# Side-chain changes in an antibody against prephenate dehydrogenase

The starting design is an antibody Fv modelled against a mostly helical surface of prephenate dehydrogenase from Gammaproteobacteria. All structures and outcomes here are computed predictions, plausible but untested by experiment.

Target: MSENLINQRIEDALKAIVPFALQADEILEGLSQENKAKFKAIFPEDSLFKASGNRFLPYMEEIDIDFKALPEPQDPAYETLLTSLVKKMEAVQLILQAFHQLRDYDDEEENPNRPLNS

Starting design: VH: QVQLQQSGPRLVRPSQTLSLTCAISGDSVSSRSARWSWIRQSPSRGLEWLGRTYYYSSWNNDYAVSVKSRITVNPDTSRNQFTLQLNSVTPEDTALYYCARRRIGPTEVGYYFDYWGQGTLVTVSS VL: QSALTQPASVSGSPGQSITISCTGTSSDILGLLNVSWYQQHPDKAPKVLLYEVSKRPSGVSSRFSGSKSGNTASLTISGLQAEDQADYHCSSAASVTTWVFGGGTKLTVL

Folding the sequences together gives this model.
């Protein structure tokens, strides 16, 4: 598979993740004090990331930096750096999944009869 | 179908408070997936986002830096509407004012305003 | 003055393609997907054409396409038609909670 195809797949995956990560951060900015504590727990304290905290944007910025810093495919470090990048992307997706599960639970508890989105 | 209907005075004197109302039908001002904004338009500045109100967990506001010291956006859940108050207006606040909705949800990423009010031209002059 | 820069006007003939630029968008992760475009006919509210740089809402013609390179986003209108004569505005998130617009571009169809 050509290296252009691999980089394009990574870029496409980032384009799929980024909007939901930024939306999650918008929701996190508006949470009450009690709900902020609940959502803080989805963010790992010990992780692959240099970033830490209770927002997605710092993790996404680290992934963007790593992607832009990928060397040419012939570089001896390429496979190691690509593997690290993919693991970080997978980790953020799991954190987003946990966020959505907590969001869905919170929606049901507050308004169980809420109209369906069409 | 969502509709946004604006009302309010069209002439305001300098130093007074500009006050506008946006009535919502087809959605709720307290919808957790909606964000309710005011945006204005003038020939010299084009479109300018001013601020918003929304409910998620609690009532929240975000305001543009340029107006943050003078603006308040408030919901009215009993009338299903939201308001703009802009204090200490000058002639530079003369503009066509719009209310607009943005939605957030699991299937809507939503960095755009999907429904707009009809617009209210507010003139600030002596 | 707006944080995003657009040309004041562009023109084209029916059937041609035209492109409107929007400069000042972030080249970072925020700027990857947070650009939208609005069409505004005289005396009407703006209507969204594109969001997330290149996505079209339901009902928007595929003649409208979008792209971004560095800190410049572009709206391209192919197969220009008389009803495309309007003002066009770009928008970008300034933060996860705030927005900015371009100054607008008047498109004239000759």
């Amino acid at each position: 598979m050509s290296e252009n195809l691999i980089n394009q797949r990574i870029e496409d995956a980032l384009k799929a993740i980024v909007p939901f990560a930024l939306q999650a951060d918008e929701i996190l900015e508006g949470l009450s004090q009690e709900n902020k504590a609940k959502f803080k727990a989805i963010f790992p304290e010990d992780s692959l990331f240099k970033a830490s905290g209770n927002r997605f944007l710092p993790y996404m910025e680290e992934i963007d930096i790593d992607f832009k810093a990928l060397p040419e495919p012939q570089d001896p470090a390429y496979e190691t750096l690509l593997t690290s990048l993919v693991k970080k992307m997978e980790a953020v997706q799991l954190i987003l999944q946990a966020f959505h599960q907590l969001r869905d639970y919170d929606d049901e508890e507050e308004n169980p009869n809420r109209p369906l989105n069409s | 179908q969502v509709q946004l209907q604006q009302s309010g005075p069209r002439l305001v004197r300098p130093s007074q408070t500009l006050s506008l109302t946006c009535a919502i039908s087809g959605d709720s001002v307290s919808s957790r997936s909606a964000r309710w904004s005011w945006i204005r338009q003038s020939p010299s500045r084009g479109l300018e986002w001013l601020g918003r109100t929304y409910y998620y967990s609690s009532w929240n506001n975000d305001y543009a830096v340029s107006v943050k010291s003078r603006i308040t956006v408030n919901p009215d859940t009993s009338r299903n509407q939201f308001t703009l108050q802009l204090n200490s207006v000058t002639p530079e606040d003369t503009a066509l004012y719009y209310c607009a909705r943005r939605r957030i949800g699991p299937t809507e990423v939503g960095y755009y305003f999907d429904y707009w009010g009809q617009g209210t031209l507010v003139t600030v002059s002596s | 003055q707006s944080a995003l820069t657009q040309p004041a006007s562009v023109s084209g003939s029916p059937g041609q393609s035209i492109t409107i630029s929007c400069t000042g968008t972030s080249s970072d992760i925020l700027g990857l997907l947070n650009v939208s475009w609005y069409q505004q006919h005289p005396d009407k509210a703006p209507k969204v054409l594109l969001y997330e740089v290149s996505k079209r809402p339901s009902g928007v013609s595929s003649r409208f396409s979008g792209s971004k390179s560095g800190n410049t986003a572009s709206l391209t209108i192919s197969g220009l038609q008389a009803e495309d004569q309007a003002d066009y505005h770009c928008s970008s998130a300034a933060s996860v909670t705030t927005w900015v617009f371009g100054g607008g571009t008047k498109l004239t169809v000759l």

Numbering runs sequentially along each chain, and antibody residues are called heavy or light. Heavy Arg35, Arg52 and Arg102 form salt bridges with target Glu26, while heavy Arg32 meets a separate acidic patch. Both chains lay nonpolar side chains over target Val18, Pro19, Phe20 and Leu22.

## Heavy Ile33 and Asp111

What happens with isoleucine in place of heavy Ser33 and aspartate in place of heavy Tyr111?

Prediction: Binding is far weaker, with no reliable pose. Heavy Ser33 has no steady contact, but heavy Tyr111 rests on target Leu22. A charge against that leucine is plausibly costly, though neither change is tested alone.

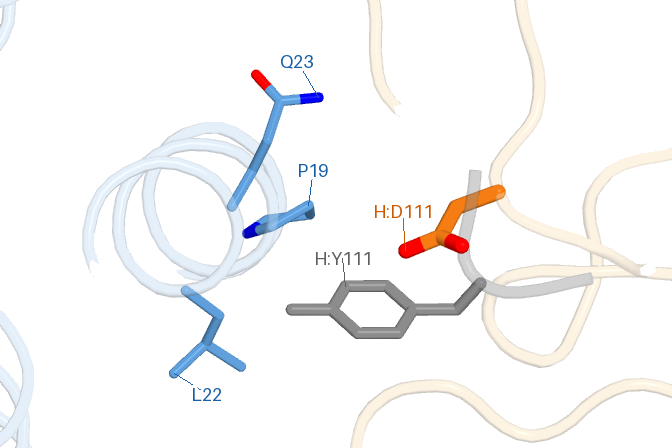
Aspartate (orange) in place of heavy Tyr111 (gray), overlaid on the earlier pose beside target Pro19, Leu22 and Gln23 (blue). Each close-up shows one of several predicted models, with close polar atoms joined by dashes; the text counts only contacts that most of the models share.

## Heavy Trp32 and Asn102

How do tryptophan in place of heavy Arg32 and asparagine in place of heavy Arg102 fare?

Prediction: The variant ranks far worse and cannot be placed confidently. Neutral side chains cannot keep the salt bridges from heavy Arg32 to target Asp106, Asp107 and Glu110, or from heavy Arg102 to target Glu26. This pairing leaves open which loss matters.

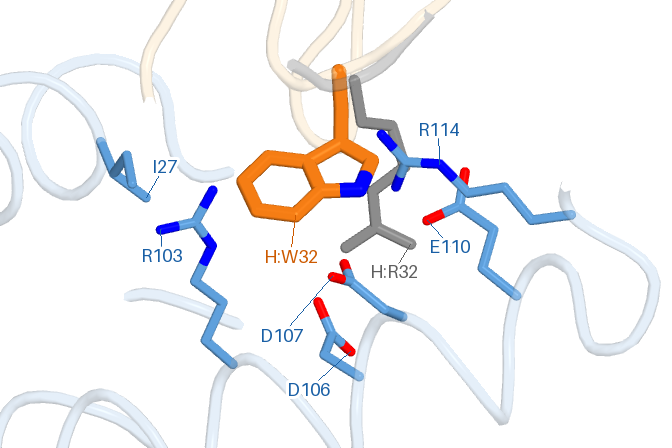
Tryptophan in place of heavy Arg32, overlaid near target Asp106, Asp107 and Glu110.

## Light Lys96

What does lysine in place of light Val96 do?

Prediction: A large predicted loss follows, leaving no dependable pose. The valine grazes target Leu22, Asp25, Glu26 and Glu29. Those acids might seem to welcome lysine, but its long side chain may not fit.

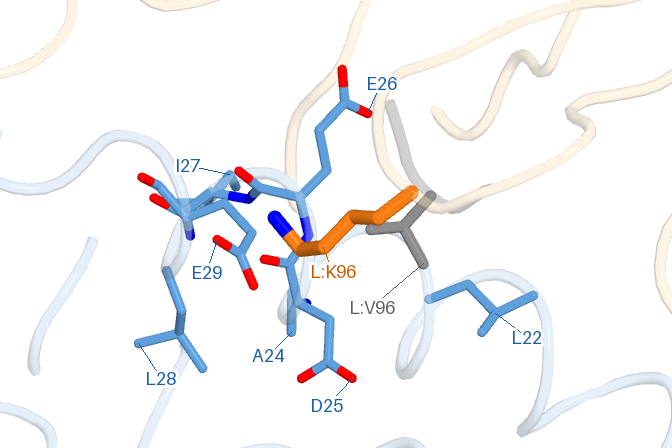
Lysine in place of light Val96, overlaid near target Asp25, Glu26 and Glu29.

## Heavy Lys102 and light Asn30

What follows from lysine in place of heavy Arg102 and asparagine in place of light Leu30?

Prediction: Computed binding is much weaker and the pose uncertain. Lysine retains the charge that pairs with target Glu26, so suspicion falls more on polar asparagine replacing a hydrophobic contact with target Leu22.

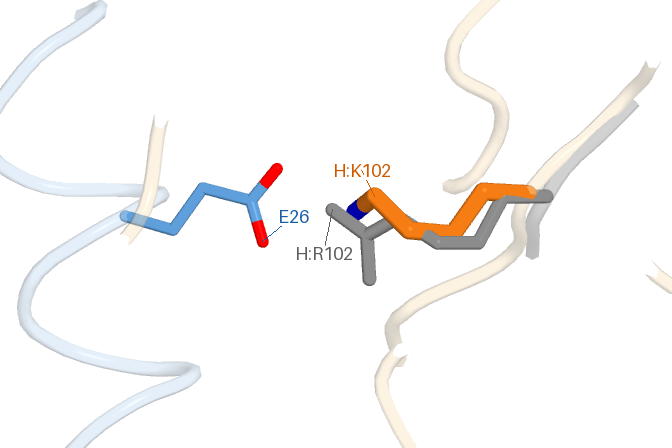
Lysine in place of heavy Arg102, overlaid near target Glu26.

## Heavy Phe35 and Asn111

What about phenylalanine in place of heavy Arg35 and asparagine in place of heavy Tyr111?

Prediction: The pair is predicted to be very damaging, and no convincing pose emerges. It removes a salt bridge to target Glu26 and the ring covering target Leu22; either could be responsible.

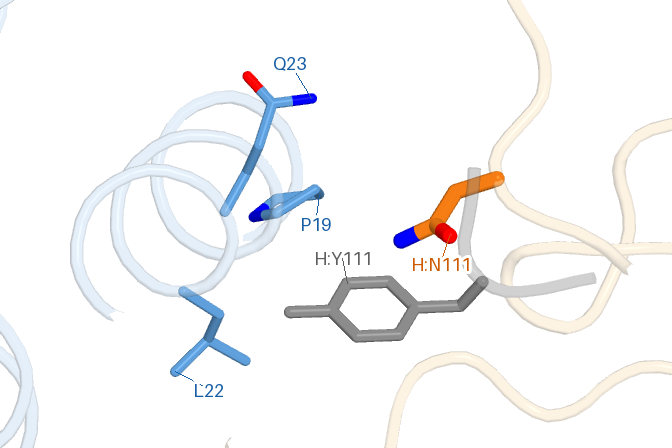
Asparagine in place of heavy Tyr111, overlaid near target Pro19, Leu22 and Gln23.

## Heavy Asp56 and Arg57

Where does a variant with aspartate in place of heavy Tyr56 and arginine in place of heavy Ser57 rank?

Prediction: It ranks far worse, without a trustworthy pose. The tyrosine lies against target Ile27 and Leu31, and the serine hydrogen-bonds to target Asn35 and the Ser32 backbone. Charged replacements probably suit this partly greasy surface poorly.

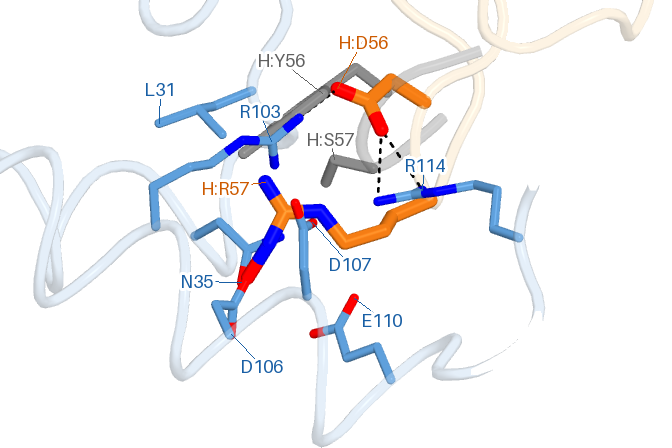
Aspartate and arginine in place of heavy Tyr56 and Ser57, with target Leu31, Asn35 and Asp107.

## Heavy Ser106

How does serine in place of heavy Pro106 compare?

Prediction: The ranking hardly moves. The proline brushes target Arg103 and the serine target Phe20, suggesting a peripheral position. A backbone hydrogen bond from heavy Glu108 to target Gln23 disappears without evident cost.

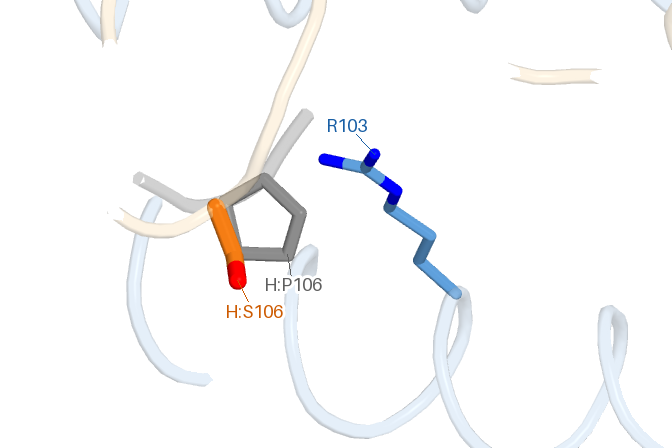
Serine in place of heavy Pro106, with target Arg103.

## Heavy Arg56 and light Phe97

What comes of arginine in place of heavy Tyr56 and phenylalanine in place of light Thr97?

Prediction: The predicted loss is large, and the pose unresolved. Losing the ring against target Ile27 and Leu31 may hurt, as may crowding target Glu29, where the threonine sits. The start remains the working design.

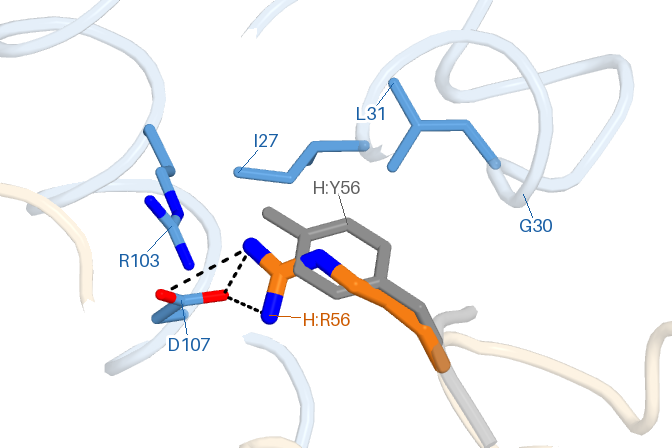
Arginine in place of heavy Tyr56, with target Ile27, Leu31 and Arg103.

## Light Tyr31 and Tyr33

What does tyrosine in place of both light Gly31 and Leu33 do?

Prediction: Modelled binding is stronger, and both changes enter the working design. Light Tyr33 extends the leucine's contact with target Val18 to Leu14 and Lys15. Light Tyr31 has no steady contact, though it might reshape the loop, where light Ile29 now reaches target Leu57.

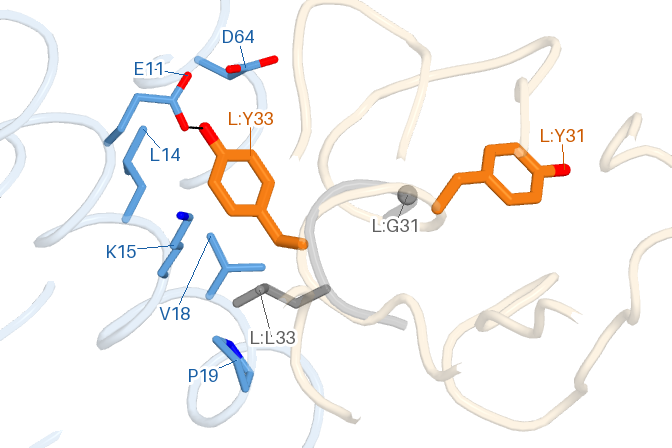
Tyrosines in place of light Gly31 and Leu33, with target Leu14, Lys15 and Val18.

## Light Leu33

What if leucine returns in place of light Tyr33?

Prediction: The reversal is predicted to be tolerated. Leucine loses target Leu14 but touches Lys15 and Val18. This suggests light Tyr31 supplies much of the preceding gain, although its contacts do not explain how. The working design keeps both tyrosines.

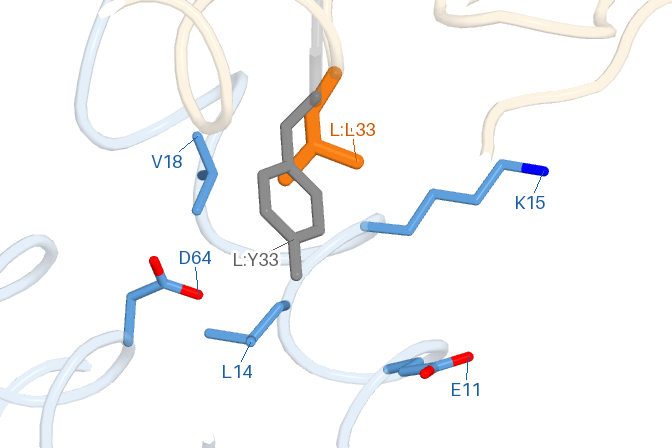
Leucine in place of light Tyr33, with target Leu14, Lys15 and Val18.

## Heavy Pro109

How does proline in place of heavy Val109 fare?

Prediction: It brings a predicted gain and is carried forward. Proline still covers target Pro19 and Phe20 but leaves Gln23, which gains contact with heavy Tyr111 and a hydrogen bond to the heavy Glu108 backbone. Proline's restricted backbone may steady a favorable loop shape.

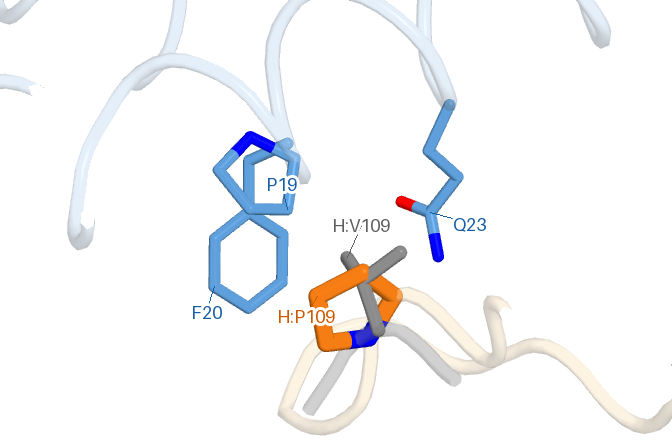
Proline in place of heavy Val109, with target Pro19, Phe20 and Gln23.

## Heavy Trp54 and light Val34

What happens with tryptophan in place of heavy Tyr54 and valine in place of light Asn34?

Prediction: The variant ranks better and becomes the working design. The old residues only skim the target; in a shifted pose, tryptophan presses against target Glu26 and Gly30, and valine against target Pro19 and Leu22. Closer packing at either site could explain the gain.

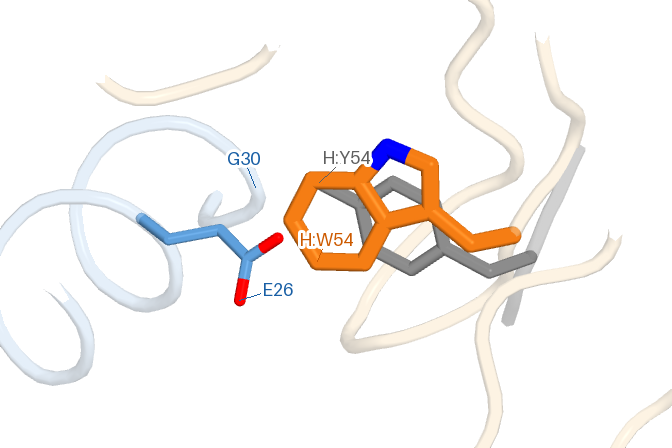
Tryptophan in place of heavy Tyr54, with target Glu26 and Gly30.

## Heavy Phe56 and light Ser33

How do phenylalanine in place of heavy Tyr56 and serine in place of light Tyr33 compare?

Prediction: Expected binding is weaker. Phenylalanine keeps target Ile27 and Leu31 but loses the tyrosine's current contact with Arg103 and hydrogen bond to Asp107. Serine retains target Val18 while giving up Glu11, Leu14 and Lys15. Both changes may contribute.

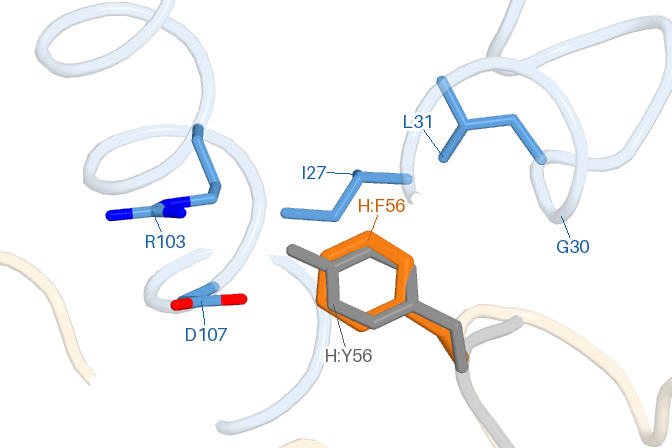
Phenylalanine in place of heavy Tyr56, with target Ile27, Leu31, Arg103 and Asp107.

## Light Phe30 and Phe52

What follows from phenylalanine in place of both light Leu30 and Glu52?

Prediction: The variant ranks far worse and docks differently. Light residue 30 moves from target Met60, Glu61 and Asp64 to Pro19, and light residue 52 from target Pro19 to Asp25, Glu26 and Glu29. The earlier pose may lack room for one or both rings.

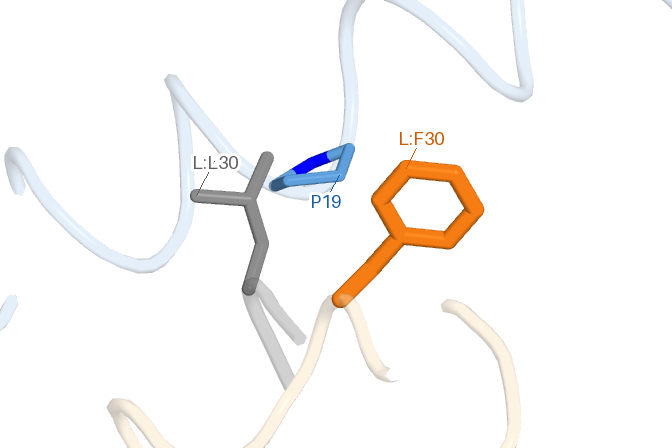
Phenylalanine in place of light Leu30, with the binders superimposed near target Pro19.

## Heavy Asp52 and light Phe33

What about aspartate in place of heavy Arg52 and phenylalanine in place of light Tyr33?

Prediction: Together they are predicted to be damaging. Aspartate forfeits the salt bridge to target Glu26, while phenylalanine keeps the ring's packing but loses a hydrogen bond to target Glu11. Since leucine, also without a hydroxyl, is tolerated there, the charge reversal is the likelier cause.

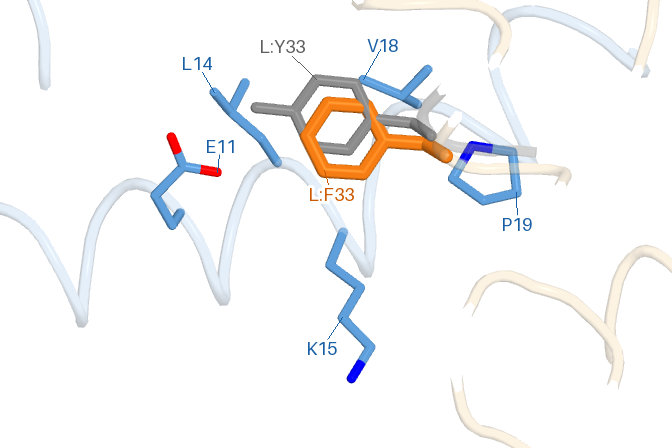
Phenylalanine in place of light Tyr33, with target Glu11, Leu14, Lys15 and Val18.

## Heavy Ser60

What does serine in place of heavy Asn60 do?

Prediction: Modelled binding is about the same, and the asparagine stays. It hydrogen-bonds to the backbone of target Gly30, which serine scarcely reaches, so that bond appears dispensable.

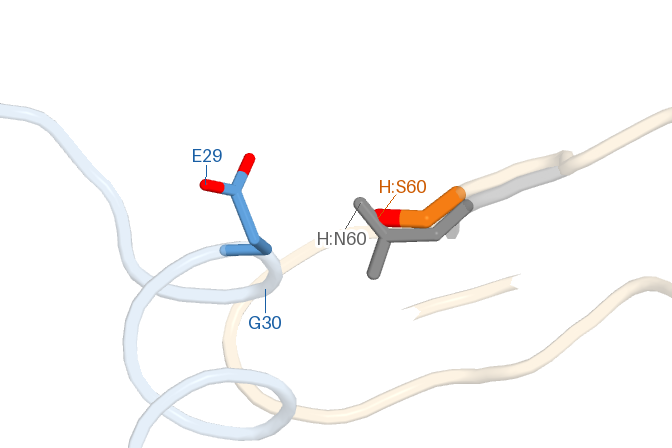
Serine in place of heavy Asn60, with target Glu29 and Gly30.

## Heavy Asn102 and light Tyr53

How do asparagine in place of heavy Arg102 and tyrosine in place of light Val53 fare?

Prediction: The variant ranks about level and is not kept. Asparagine drops the salt bridge to target Glu26, tyrosine touches target Lys15 as valine does, and light Lys68 gains a salt bridge to target Glu11. Either heavy Arg102 matters little, or the light-chain change compensates.

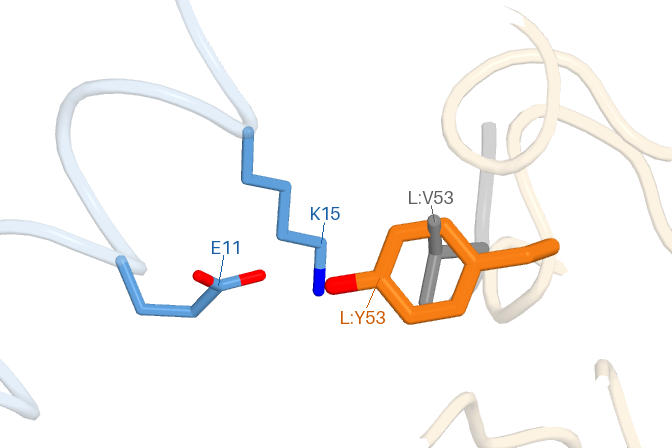
Tyrosine in place of light Val53, with target Glu11 and Lys15.

## What the target wants from a binder

The best design carries heavy Trp54 and Pro109 with light Tyr31, Tyr33 and Val34. It ranks far better than the start, with a confidently predicted interface.

Final design: VH: QVQLQQSGPRLVRPSQTLSLTCAISGDSVSSRSARWSWIRQSPSRGLEWLGRTWYYSSWNNDYAVSVKSRITVNPDTSRNQFTLQLNSVTPEDTALYYCARRRIGPTEPGYYFDYWGQGTLVTVSS VL: QSALTQPASVSGSPGQSITISCTGTSSDILYLYVVSWYQQHPDKAPKVLLYEVSKRPSGVSSRFSGSKSGNTASLTISGLQAEDQADYHCSSAASVTTWVFGGGTKLTVL

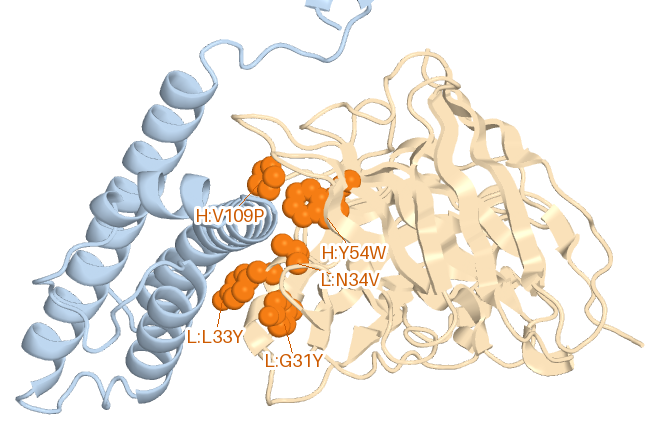
The final complex, with the target pale blue, the binder pale orange and side chains that differ from the start as orange spheres.

The predictions favor nonpolar cover along the target helix from Leu14 to Leu22, supplied by heavy Pro109 and Tyr111 and by light Val34, Tyr33 (or leucine) and Tyr31, which ends up against target Leu22. They also favor rings at heavy 54 and 56, over target Glu26 to Leu31, and arginines facing acids: heavy 35 and 52 at target Glu26, and heavy 32 at target Asp107. Much of this rests on paired changes, so individual contributions remain uncertain.

Heavy 60 and 106 accept serine, and heavy 102 may also have some latitude. The predictions argue against small polar residues at heavy 111, charges at heavy 56, an acid at heavy 52, lysine at light 96, and phenylalanines together at light 30 and 52.